# Nanobody design against a MoaD/ThiS family protein

The target is a MoaD/ThiS family protein from Caulobacterales.

Target sequence: MDERRRGRELAADLRPSAGNLLRRGGAPRMISVFVPSQLTAYTGGVTRVQAQGGTVGAVLDDLDRAYPGLKFRVIDEQDRVRRHMRLFVGQEETRDVRRSIAPGEELLIFGALSGG

Starting nanobody, numbered sequentially along the chain: EVQLVESGGGLVQAGDSLRLSCTASGRTLSDLTVAWFRQAPGKEREFVSVIIPRVNLADYADSVRGRFSISADSAKNTVYLQMNSLKPEDTAVYYCAVKDHLGVESKSDPSEYDHWGQGTQVTVSS

A model of the two together, with the target as the first chain:
């Protein structure tokens, strides 16, 4: 709960919790994410999805809210990219979840690497 | 529907270089995974090289690593295979192939590729 982590809501509260996430589909700051074929079971078969976030980690958190379990297949509980996963922001490979992602950039996730 | 046209094949001598081209129409190469395969007489189709143009990620069969280089020119919607230090063993029909999703999983399996070009002959004489 970003908004959902605010304690209580509306609390004093009335307003809004979680509004940010509820707008992800229409926001101009969405990040395109390519999901490898090994993980499309989490997205219902879709290989290109949208997410919000300013870093690799934030985008993965947002993806997990939409597709529960997907984040754990990509990074472990200590936020390390799993050994069999490769991540790219644009054309730059990264294993650091703190890598920033600007609007208009994309995150690409590949699994099972270079084997035939 | 994507269509692929290979060009650049020919007859050369051992040690020469040759550049193959694969030009796509119908789809943008940056949305595809593009590979080169080759087939020598009497042999099965063999993986040579693969590129994902969107991220400029490339890989090679061990038999050509260090001698062949794959690249993409998105403005021309074309992938190139630069073949250096050619050997008689490189003699084959070279095929360009694409698959509709990004990834190098099962890169060497021809059945993973959805569309193929007609092939271009490379002959390396000793």
């Amino acid at each position: 709960m970003d908004e959902r982590r605010r304690g209580r809501e509306l609390a004093a509260d009335l307003r809004p919790s979680a509004g940010n996430l509820l707008r992800r589909g229409g926001a101009p700051r969405m990040i395109s994410v390519f999901v490898p074929s090994q993980l499309t079971a989490y997205t219902g078969g879709v290989t290109r999805v949208q997410a919000q976030g300013g870093t690799v980690g934030a985008v993965l958190d947002d993806l997990d809210r939409a597709y529960p379990g997907l984040k754990f297949r990509v990074i472990d509980e200590q936020d390390r990219v799993r050994r069999h996963m490769r991540l790219f922001v644009g054309q730059e490979e990264t294993r650091d979840v703190r890598r920033s992602i600007a609007p208009g950039e994309e995150l690409l996730i590949f699994g099972a690497l270079s084997g035939g | 529907e994507v269509q692929l046209v290979e060009s650049g094949g020919g007859l050369v001598q051992a040690g020469d270089s040759l550049r193959l081209s694969c030009t796509a129409s119908g789809r943008t190469l940056s949305d595809l995974t593009v590979a080169w395969f080759r087939q020598a007489p009497g042999k099965e189709r063999e993986f040579v090289s693969v590129i994902i143009p969107r991220v400029n990620l490339a890989d090679y069969a061990d038999s050509v690593r260090g001698r062949f280089s794959i690249s993409a020119d998105s403005a021309k919607n074309t992938v190139y295979l630069q073949m250096n230090s050619l050997k008689p063993e490189d003699t084959a029909v070279y095929y360009c192939a694409v698959k509709d999703h990004l990834g190098v999983e099962s890169k060497s399996d021809p059945s993973e590729y959805d569309h193929w070009g007609q092939g271009t002959q490379v002959t390396v004489s000793s």

All structures and effects on binding here are computed rather than measured, and reflect how a structure prediction model judges the interface.

## Trial 1: H101->M

Changing H101->M in the binder's CDR3 ranks better than the starting design. The histidine has no consistent contact with the target, whereas methionine packs against target S37. Binder K107 also gains a hydrogen bond between its backbone and that of target S114. A flexible, nonpolar side chain may settle against this loop more easily than the histidine ring does. This variant becomes the incumbent, the design on which further changes are made.

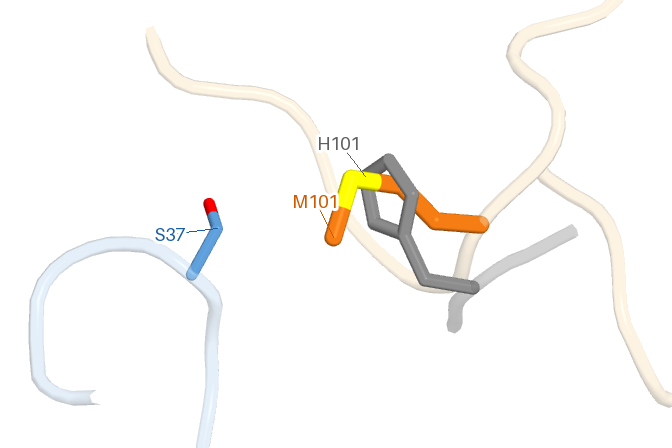
H101->M beside target S37, with the old side chain in gray, the new one in orange and the target in blue. The close-ups each come from a single predicted structure, whose polar contacts are dashed; only those that persist from model to model count as bonds in the text.

## Trial 2: L57->G and S108->R

Together, L57->G in CDR2 and S108->R in CDR3 rank far worse, and the incumbent stays. Binder L57 normally rests on target F88 and L113, while binder S108 only grazes target G115 and G116. The variant cannot be placed on the target with confidence, so its contacts are unknown. Lost leucine packing and a bulky arginine near the target's tail are both possible causes, which this trial alone cannot separate.

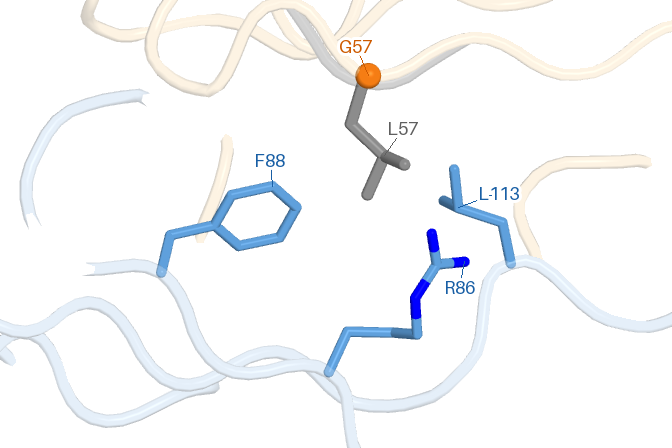
L57->G, laid onto the earlier design's pose, with target R86, F88 and L113.

## Trial 3: P53->T and E105->Y

With P53->T in CDR2 and E105->Y in CDR3, the design ranks about the same, and neither change is kept. The proline has no steady partner, and threonine merely brushes target Q91. Tyrosine preserves the glutamate's packing against target Q38 and extends to A112, while binder L102 gains a backbone hydrogen bond with target S37. These added contacts bring no clear gain in predicted binding.

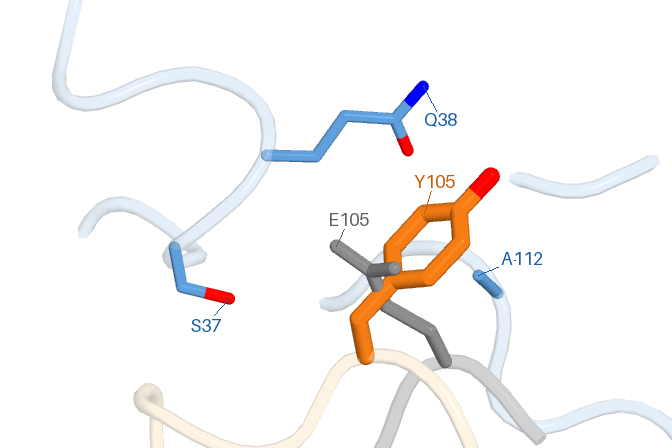
E105->Y with target S37, Q38 and A112.

## Trial 4: R54->G

The CDR2 change R54->G ranks far worse and is dropped. In the incumbent, the arginine forms a salt bridge with target E106, lies against L108 and makes a backbone hydrogen bond to Q91. With glycine, no reliable binding pose emerges. The arginine's interactions appear to outweigh any repulsion from the nearby positive charge of target R48, although glycine may also harm the fit by loosening the loop.

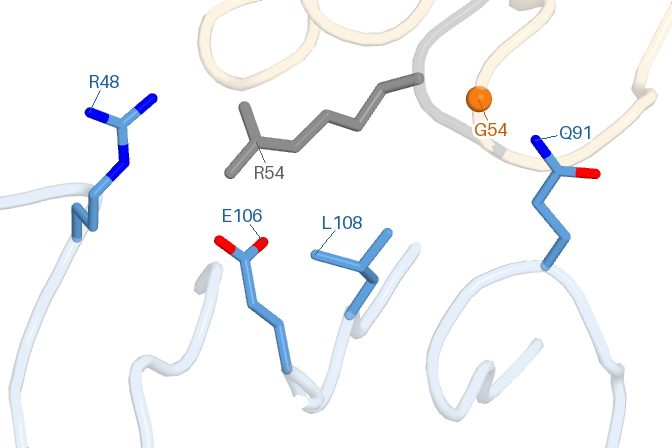
R54->G with target R48, Q91, E106 and L108.

## Trial 5: L57->I and E105->A

Pairing L57->I with E105->A ranks worse, so the incumbent holds. Isoleucine retains the leucine's contacts with target F88 and L113 and adds R86 and F110. Alanine gives up the glutamate's packing on target Q38 and makes a backbone hydrogen bond to S114. The contacts do not readily explain the decline, and it cannot be assigned to either change alone.

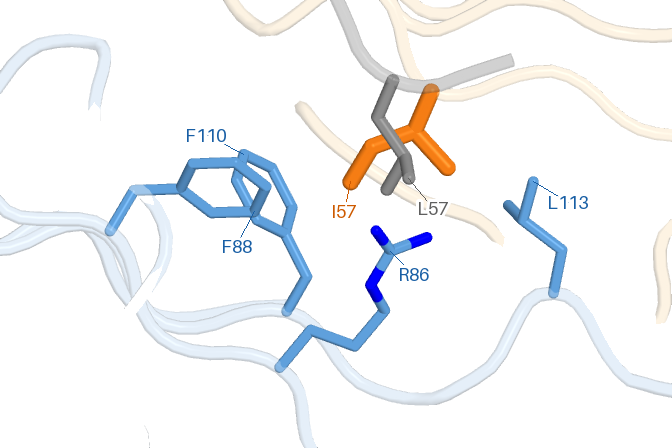
L57->I with target R86, F88, F110 and L113.

## Trial 6: V55->E

Introducing V55->E into CDR2 makes the design rank far worse, and valine stays. The valine sits against target F88, L108 and F110, a hydrophobic patch on the strands. The glutamate variant has no dependable placement. A likely reason is that a charged group here would have to shed water without finding a compensating partner.

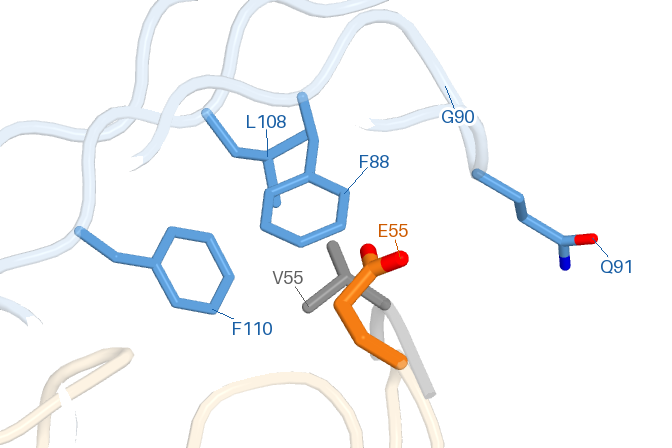
V55->E with target F88, G90, Q91, L108 and F110.

## Trial 7: E105->N

E105->N ranks roughly level with the incumbent and is not carried forward. Asparagine packs against target Q38, as glutamate does, and adds a hydrogen bond to target S37. The negative charge at binder position 105 therefore seems dispensable, in keeping with the tolerated tyrosine in trial 3.

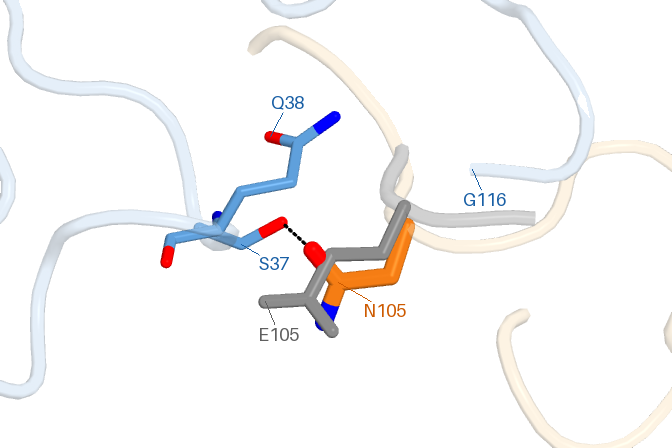
E105->N, with the old binder laid onto the new pose, near target S37, Q38 and G116.

## Trial 8: V55->A

The V55->A variant ranks far worse and is set aside. Valine's packing against target F88, L108 and F110 gives way to an uncertain pose. Alanine adds no charge, so avoiding charge is evidently not enough. A single methyl group is probably too small to cover the patch.

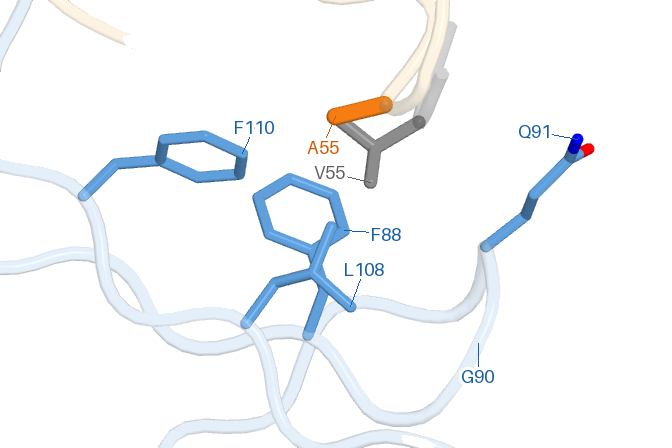
V55->A with target F88, G90, Q91, L108 and F110.

## Trial 9: I52->P

I52->P in CDR2 ranks far worse, leaving the incumbent in place. Isoleucine contacts target F110 and L113, and the proline variant cannot be positioned reliably. Proline has less reach, restricts the backbone and lacks an amide hydrogen, so it may both remove packing and distort the loop that carries binder R54 and V55.

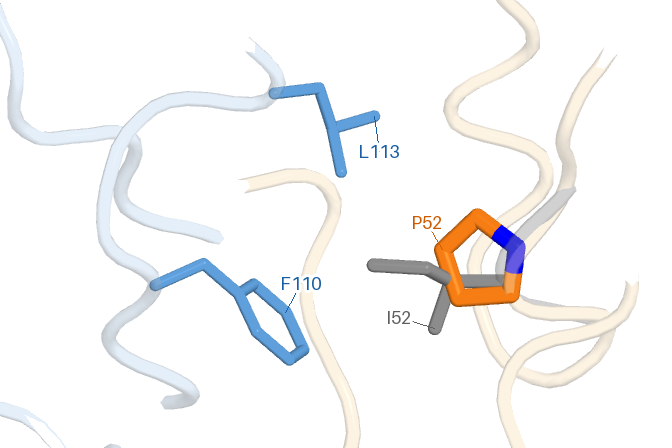
I52->P, laid onto the earlier design's pose, with target F110 and L113.

## Trial 10: L102->I

The ranking is essentially unchanged by L102->I in CDR3, and leucine is retained. Both side chains pack against target F34 and F110, and isoleucine also reaches P36. Binder R54 gains contact with target F34, and binder M101 with target F34 and L108, but binder K107 loses its backbone hydrogen bond with target S114. The gains and the loss may cancel, or the two similar side chains may simply serve equally well.

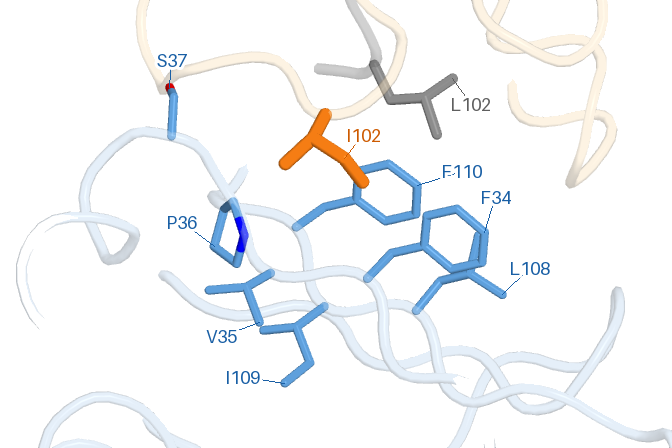
L102->I with target residues including F34, P36, L108 and F110.

## Trial 11: L57->G

On its own, L57->G ranks worse and is not adopted. Where leucine packs against target F88 and L113, glycine hardly reaches them, and the backbone hydrogen bond between binder K107 and target S114 disappears. Lost hydrophobic contact plausibly accounts for the decline. The drop is smaller than in trial 2, suggesting that S108->R adds harm there, at least alongside glycine.

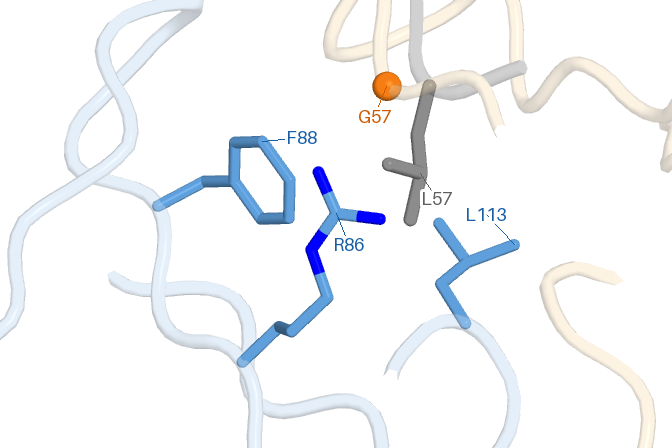
L57->G with target R86, F88 and L113.

## Trial 12: V55->W and K107->Y

A design carrying V55->W and K107->Y ranks far worse, and both changes are discarded. In the incumbent, valine covers target F88, L108 and F110. The lysine lies along target L113 and G115 and hydrogen bonds to the backbones of L113 and S114. No trustworthy pose is available for the variant. Tryptophan may be too large for valine's place, but the tyrosine could also contribute.

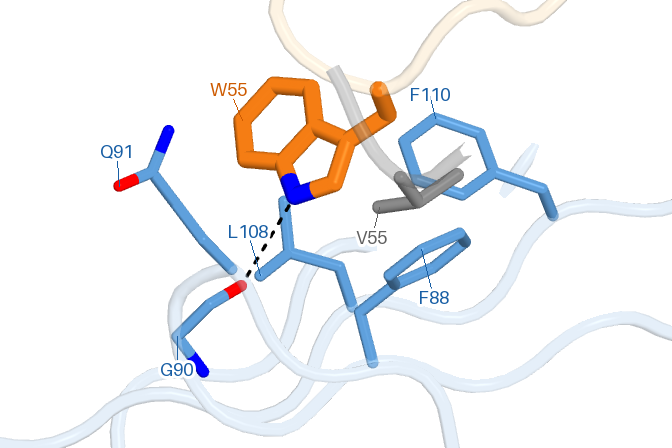
V55->W with target F88, G90, Q91, L108 and F110.

## Trial 13: L57->F

L57->F ranks worse than the incumbent, which keeps its leucine. Phenylalanine maintains contact with target F88 and L113 and adds R86, while binder S108 gains packing on target G115. Nothing in these contacts accounts for the loss. Since glycine also ranks worse, the position may favor leucine's particular size and shape.

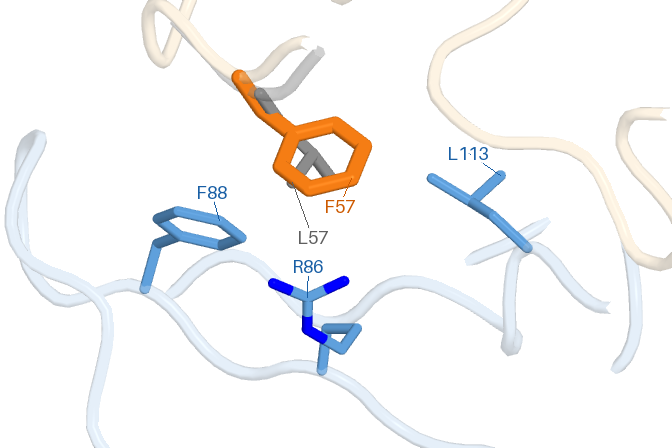
L57->F with target R86, F88 and L113.

## Trial 14: V55->N

With V55->N, the design ranks far worse, and the incumbent stands. The prediction yields no convincing arrangement to replace valine's contacts with target F88, L108 and F110. Asparagine is close to valine in size but polar. Taken with glutamate and alanine, it suggests that this position needs both nonpolar character and sufficient bulk.

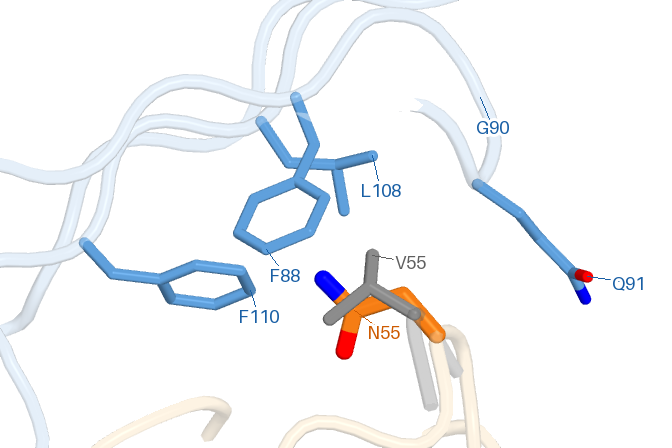
V55->N with target F88, G90, Q91, L108 and F110.

## Trial 15: K107->L

The CDR3 change K107->L ranks better and gives a new incumbent. The lysine's packing on target L113 and G115 is lost, as are its hydrogen bonds to L113 and S114, and leucine finds no steady contact in their place. The pose shifts, however. Binder R54 now packs against target F34 and binder M101 against target L108 and F110, while binder L57 leaves target L113. The benefit may thus be indirect, arising from fuller coverage of the hydrophobic strands.

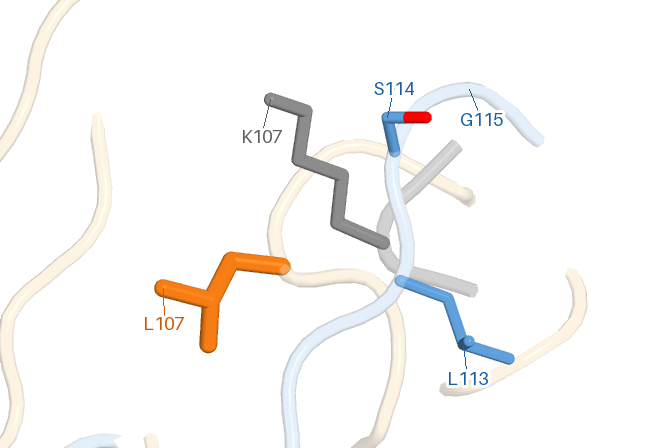
K107->L with target L113, S114 and G115.

## Trial 16: G103->H and S106->V

Combining G103->H and S106->V in CDR3 ranks better, and both join the incumbent. Histidine packs against target S37, which glycine only skims. At binder position 106, faint contact with target G115 and G116 becomes faint contact with A112 and S114. Binder E105 also gains a hydrogen bond to target Q38. A closer fit around target S37 and Q38 may explain the improvement, but neither change is tested alone.

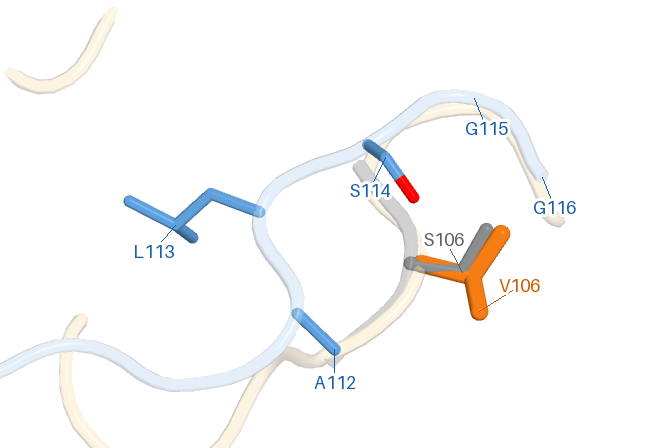
S106->V with target A112, L113, S114, G115 and G116.

## The resulting design

The best design overall carries H101->M, G103->H, S106->V and K107->L. It ranks far better than the start, and its interface is predicted with moderate confidence.

Final sequence: EVQLVESGGGLVQAGDSLRLSCTASGRTLSDLTVAWFRQAPGKEREFVSVIIPRVNLADYADSVRGRFSISADSAKNTVYLQMNSLKPEDTAVYYCAVKDMLHVEVLSDPSEYDHWGQGTQVTVSS

In this complex, binder L107 does pack against target L113 and shares a backbone hydrogen bond with S114, contacts it lacks when first introduced.

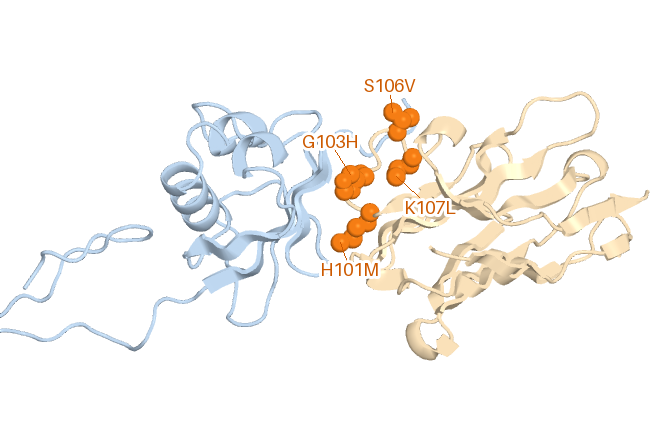
The whole final complex, with the target in pale blue, the binder in pale orange and side chains that differ from the start as orange spheres.

## What this target wants from a binder

The predictions favor nonpolar coverage of target F34, F88, L108 and F110. CDR2 supplies much of it through I52, V55 and L57, all medium-sized aliphatic residues. Binder R54 adds a long, positive side chain that pairs with target E106.

In CDR3, the predictions favor methionine at 101 against the same strands, leucine or isoleucine at 102 near target F34, and leucine over lysine at 107. Histidine at 103, beside target S37, and valine at 106 are supported only as a pair. Position 105, next to target Q38, accepts asparagine about as well as glutamate.

The changes to avoid, on these predictions, are mostly in CDR2: a charged, polar or smaller residue at 55, proline at 52, glycine at 54, and glycine or phenylalanine at 57. Tryptophan at binder position 55 and arginine at 108 are suspect, though each appears only alongside another change. Extra contacts alone do not reliably improve predicted binding.